# Shaping a minibinder for a bacterial peroxiredoxin

The target is a bacterial thioredoxin-dependent peroxiredoxin, an enzyme that reduces peroxides. The site spans the start of a cysteine-bearing helix, nearby loops, and a pair of strands rich in basic and hydrophobic side chains.

Target sequence: MIKEGERAPNFALKDASGKTWTLADFRGKPFVLYFYPKDNTPGCTTEACNFRDRYDEFKKRGIEVVGVSADSEKSHQSFAAKKNLPFILLSDPGKTTINAYGAAGEKKLYGRVFFGTIRCTFVIDGEGVVRKVFPKVTPAGHADEVLEWLSSVLNLG

Starting binder, 83 residues: QKYDPEYYSSAADVMDDAFMLVKPLLKVPGSEEEARKVLREQFSDFPDSIIEALIDEMEDFAEDEDKEVMAFIRNAFEEYKAQ

All structures and binding outcomes here come from computation, not measurement. Each variant is built on and compared with the best design so far, and its substitutions are dropped unless stated otherwise. Target residues are labelled as such; all others are the binder's.

## Helix 1 and its neighbours

Binder K23 sits near the like-charged target K38, while P24 has no steady contact. What do K23->R and P24->L do?

Prediction: Computed binding goes down. The binder cannot be placed reliably, so contacts offer no explanation.

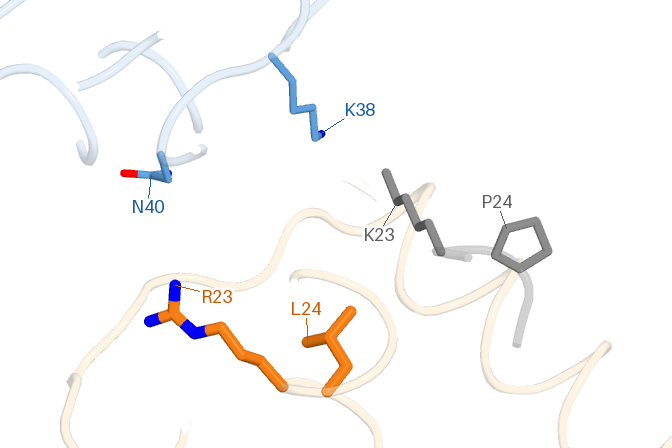
K23->R and P24->L overlaid on the earlier pose near target K38 and N40, with old side chains gray, new ones orange and target residues blue. Each close-up shows one of several predicted models, with close polar atoms joined by dashes; the text counts only contacts that most of the models share.

Y8 rests against target K107 and L109. What if Y8->D accompanies K23->W, beside target K38?

Prediction: The variant is predicted to bind worse, with no dependable pose. Lost aromatic packing may outweigh any relief of charge repulsion.

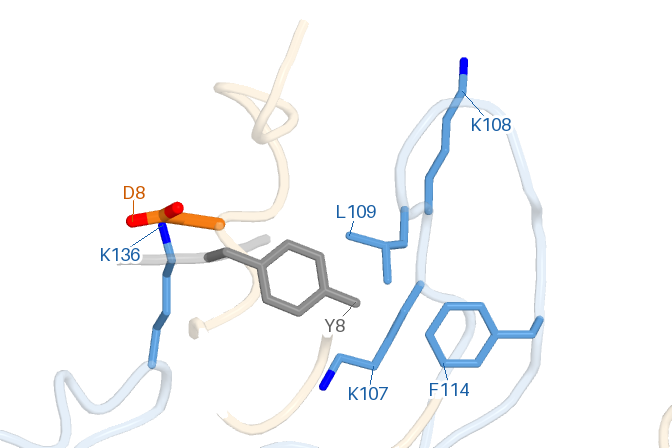
Y8->D overlaid on the earlier pose near target K107 and L109.

D16 hydrogen-bonds to target T41 and the backbone of target G43 and C44, and pairs with target R119. How does D16->Y fare with Y8->Q, beside target L109?

Prediction: It is inferior by the score, and its placement is uncertain. Aspartate suits the exposed backbone amides at a helix's start, an arrangement tyrosine probably cannot copy.

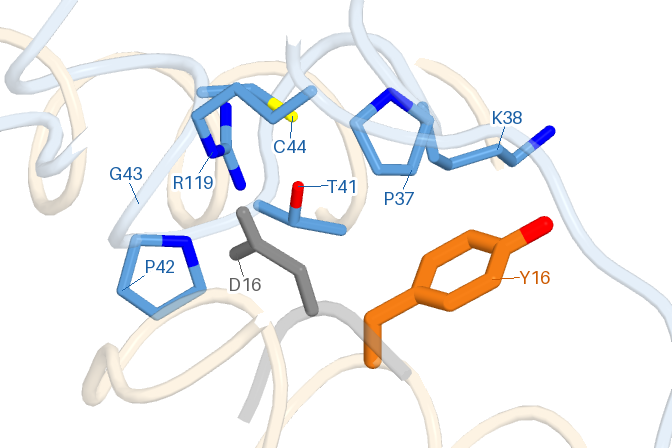
D16->Y overlaid on the earlier pose near target T41, G43 and R119.

M20 touches target K38, and F43 lies against target R112. What follows from M20->D with F43->E?

Prediction: The pair is predicted to diminish binding, and no clear pose emerges. Complementary charges may not repay the loss of hydrophobic packing.

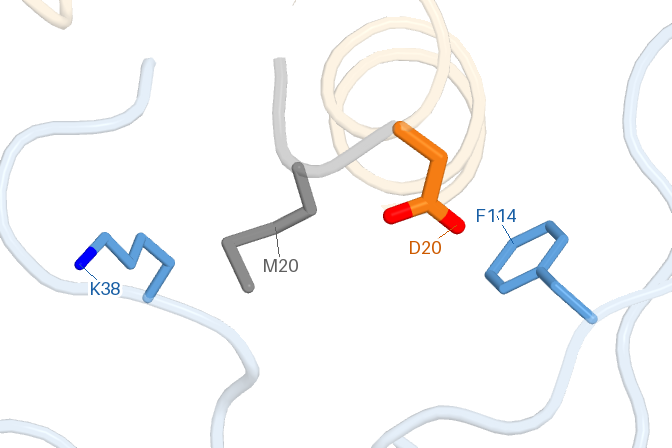
M20->D overlaid on the earlier pose near target K38 and F114.

D17 forms a salt bridge with target K107 and touches target F114; F46 meets target Y110. What about D17->N with F46->M?

Prediction: Computed binding falls, leaving the pose unresolved. Asparagine keeps aspartate's shape without its charge, so a lost salt bridge may contribute.

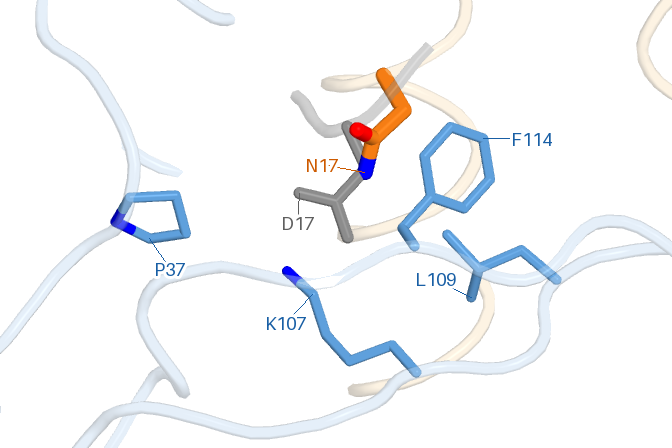
D17->N near target K107 and F114.

D13 pairs with target R119 and touches target P139. What if D13->Y joins D17->Y, replacing the partner of target K107?

Prediction: This variant is predicted to bind worse and has no trustworthy pose. Removing two acids plausibly weakens attraction to this basic surface.

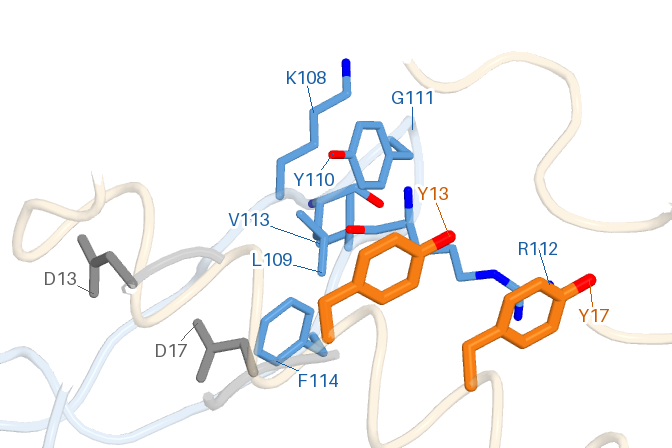
D13->Y and D17->Y overlaid on the earlier pose, with target L109, Y110 and F114.

## Helix 2 and the target's strands

The backbone of Q42 hydrogen-bonds to target R112, while P24 lacks a steady partner. What do P24->L and Q42->V bring?

Prediction: Computed binding goes up sharply, and both substitutions are carried forward. L24 meets target F114, V42 meets target Y110, and E34 and V38 settle against target R112. Hydrophobic cover for the two rings probably helps, and removing proline may steady helix 1, but neither substitution is isolated.

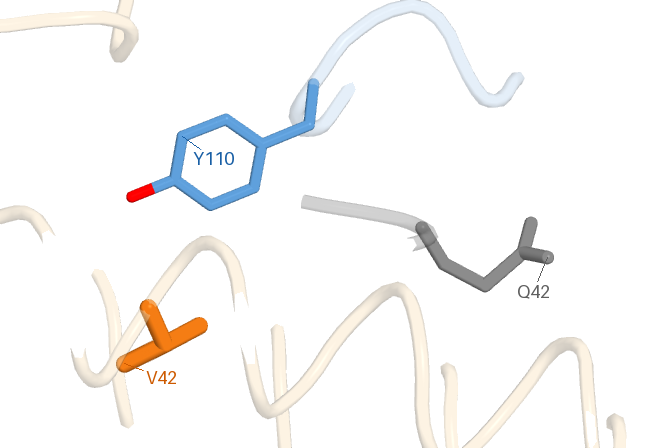
Q42->V beside target Y110, with the old binder overlaid on the new pose.

V42 now touches target Y110, while loop residue P29 has no lasting contact. How do P29->Y and V42->L compare?

Prediction: They are far inferior by the score, with no reliable placement. Leucine may fit poorly, or the loop may need proline's rigidity.

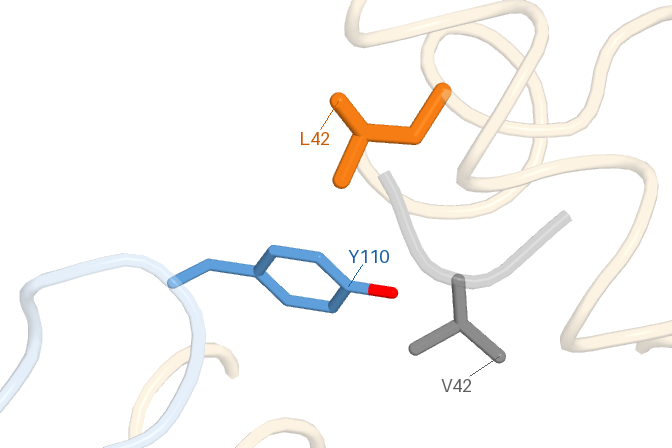
V42->L overlaid on the earlier pose beside target Y110.

## Around the target's cysteine

M15 lies against target P42, and D16 caps the target helix at G43 and C44. What happens with M15->T and D16->Q?

Prediction: Computed binding drops steeply, and the pose is uncertain. Longer, neutral glutamine probably caps the helix poorly, while threonine offers less hydrophobic surface.

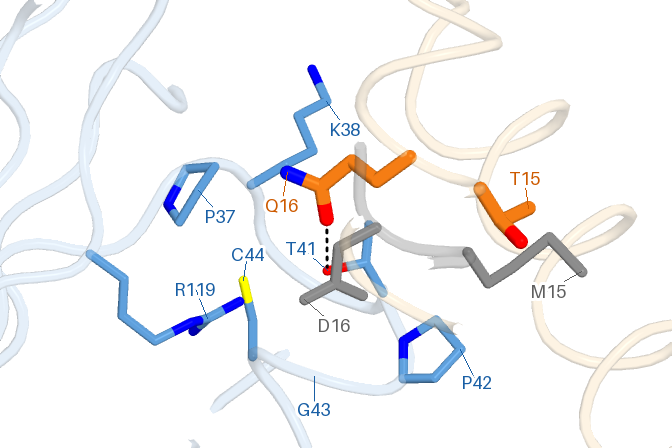
D16->Q and M15->T near target T41, P42 and R119.

Y3 touches target Y110. What if Y3->I accompanies D16->Y at the helix cap?

Prediction: The variant is predicted to bind far worse. I3 has no steady contact, and Y16 leans on target P37, K38 and T41. That packing seems a poor replacement for aspartate's hydrogen bonds and salt bridge.

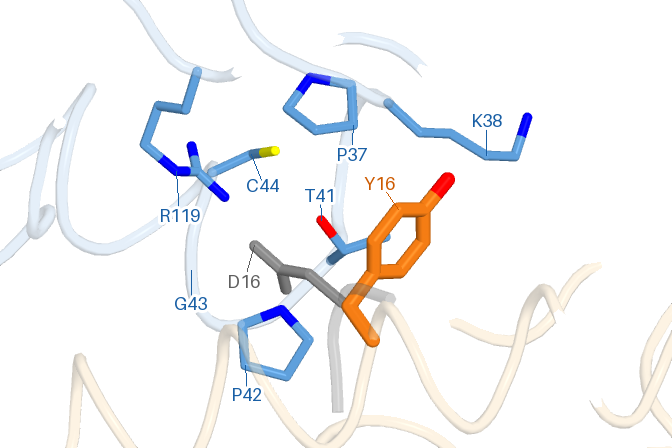
D16->Y near target P37, K38 and T41.

K23 remains near target K38, and R36 has no steady target partner. What results from K23->R with R36->I?

Prediction: The pair is predicted to boost binding, and both are kept. R23 now packs against target K38 despite their like charges, while I36 still lacks a partner. The gain could reflect that packing or an effect within helix 2.

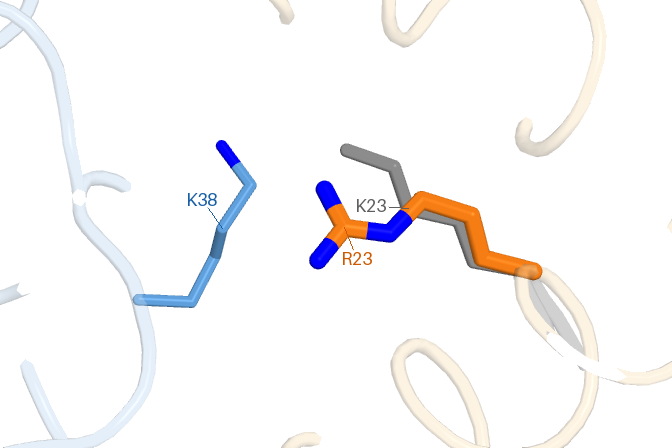
K23->R beside target K38.

## The N-terminal loop and central helical face

Y8 hydrogen-bonds to the backbone of target K108 and touches target L109; S9 meets target T138. What do Y8->D and S9->A do?

Prediction: Computed binding goes down. D8 only grazes target T138, and A9 has no steady contact, suggesting a loosened loop.

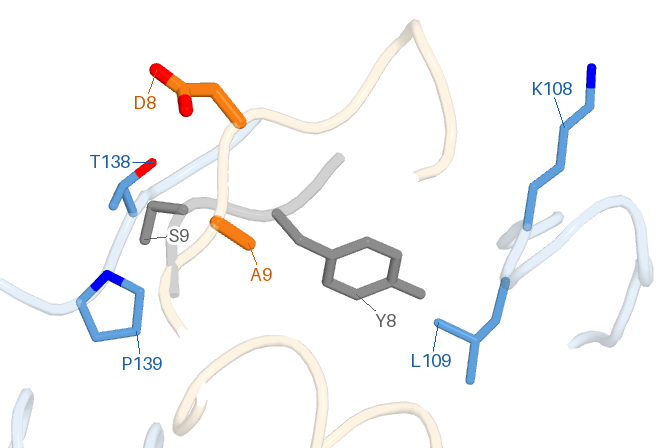
Y8->D and S9->A near target K108, L109 and T138.

D16 caps the target helix, while F46 just brushes target Y110. How do D16->L and F46->R fare?

Prediction: They are predicted to diminish binding greatly. R46 gains a hydrogen bond to target Y110, but L16 merely rests against target P37 and T41. Losing the polar network probably dominates.

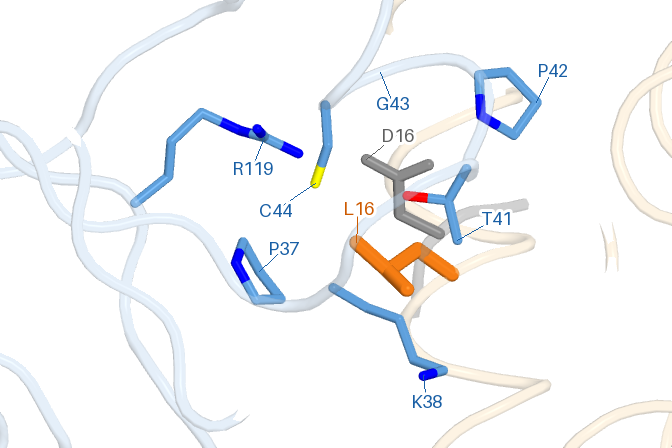
D16->L near target P37, T41 and R119.

A12 sits against target P42; E41 touches target Y110 and pairs with target R112. What about A12->M with E41->K?

Prediction: The result is far inferior by the score. M12 reaches target P42 and T46, while K41 keeps the ring contact but loses the salt bridge. Crowding, charge reversal or both may be responsible.

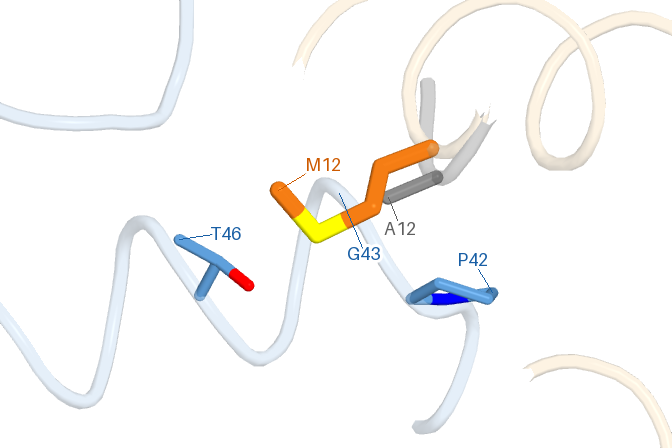
A12->M near target P42, G43 and T46.

Y7 lies against target K136; E63 touches target S75 and hydrogen-bonds to target S78. What follows from Y7->E and E63->D?

Prediction: Computed binding is about unchanged. E7 forms a salt bridge with target K136, while the shorter D63 scarcely reaches target S75. The effects may cancel, or both may be small.

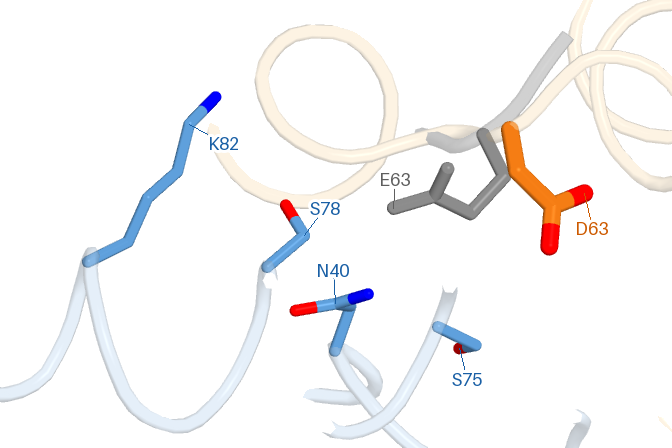
E63->D near target S75 and S78.

What if E63->D, beside target S75 and S78, instead accompanies D16->S at the helix cap?

Prediction: This variant is predicted to bind much worse. S16 retains only the hydrogen bond to the backbone of target G43, and D63 hydrogen-bonds to target S75. D13 picks up target R119, apparently without compensating. Since E63->D was tolerated in the previous pair, serine is the likelier cause.

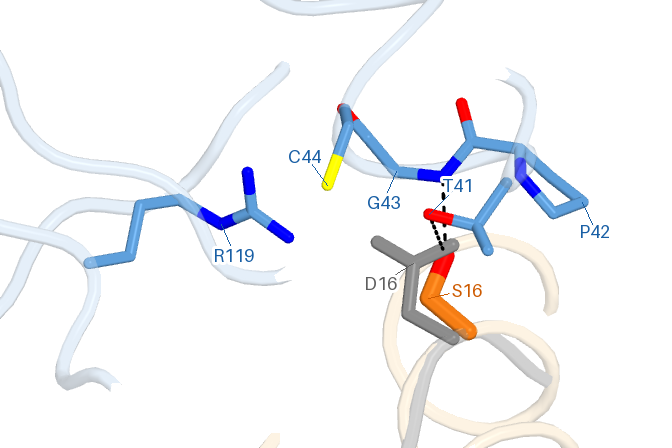
D16->S near target G43, C44 and R119.

D17 engages target K107 and F114, while F19 covers target K38 and T41. How do D17->S and F19->M compare?

Prediction: Computed binding falls sharply. S17 touches target L109, and M19 only skims target T41. The lost salt bridge and aromatic packing may both matter, despite new salt bridges elsewhere.

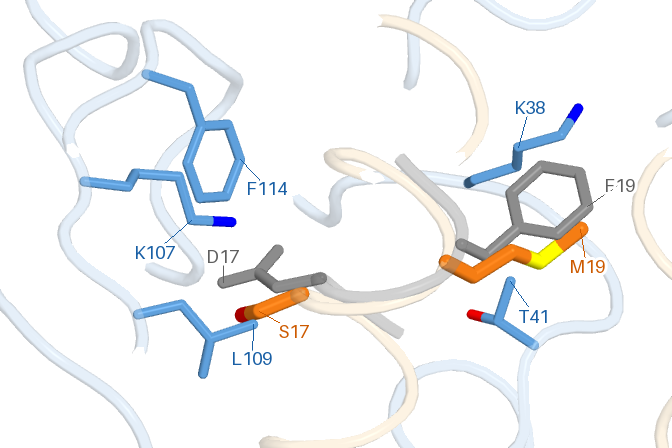
D17->S and F19->M near target T41, K107 and L109.

The backbone of E6 hydrogen-bonds to target K136, and V14 touches target Y110. What do E6->K and V14->E bring?

Prediction: The pair is far inferior by the score. E14 meets target L109 and hydrogen-bonds to target Y110, but K6, Y3, Y7 and Y8 lose contacts. Burying an acid may be costly, and K6 may be repelled by target K136.

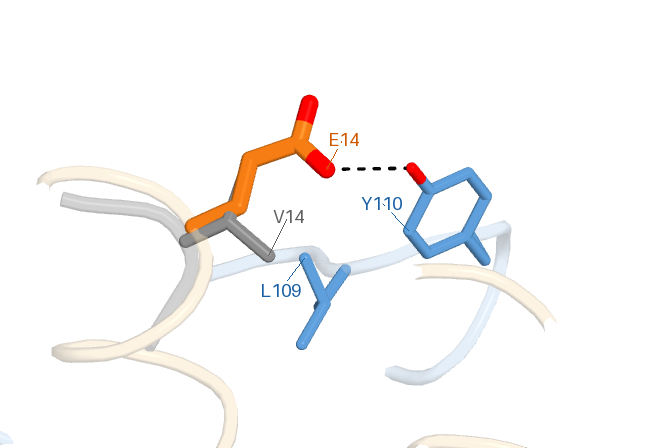
V14->E beside target L109 and Y110.

## Helix 3

L54 touches target P42. F61 lies against target N40, K82 and K83, its backbone hydrogen-bonding to the first two. What happens with L54->F and F61->Q?

Prediction: Computed binding stays about level. F54 still meets target P42, and Q61 keeps contact with target N40 and K82, suggesting a tolerant edge.

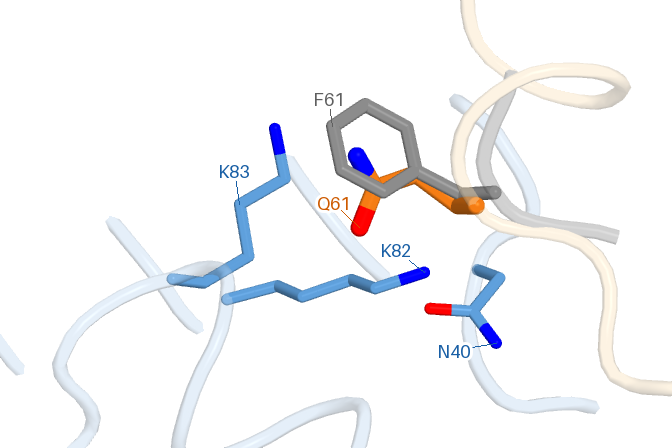
F61->Q near target N40, K82 and K83.

## What this target wants

The best design overall carries K23->R, P24->L, R36->I and Q42->V, and is predicted to bind far better than the start, with a confidently modelled interface.

Final sequence: QKYDPEYYSSAADVMDDAFMLVRLLLKVPGSEEEAIKVLREVFSDFPDSIIEALIDEMEDFAEDEDKEVMAFIRNAFEEYKAQ

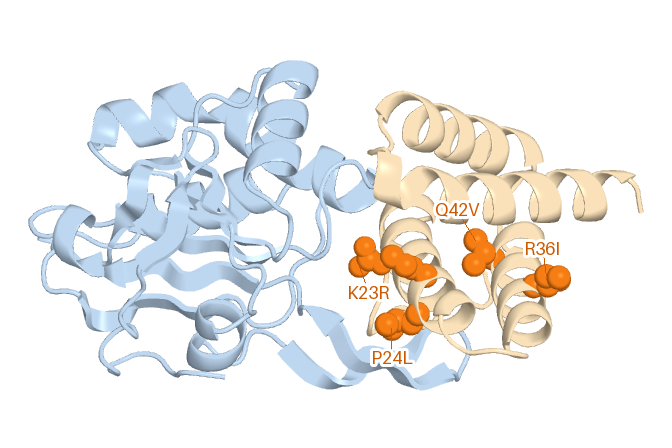
The final complex, with the target pale blue, the binder pale orange and substituted side chains as orange spheres.

The predictions most consistently favor aspartate at binder position 16, capping the target helix and pairing with target R119. Every variant replacing it fares worse, although each carries a second substitution. They also favor acids at 17 and 41, facing target K107 and R112.

Around these charges, they favor hydrophobic packing: L24 on target F114, V14 and V42 on target Y110, aromatic residues at 8 and 19, and a small residue at 12. R23 with I36 is favored as a pair, while positions 7, 54, 61 and 63 appear more permissive. The changes to avoid are removing the central acids, enlarging 12 or 42, and swapping packing residues at 8, 14, 20 or 43 for acids simply because the site is basic.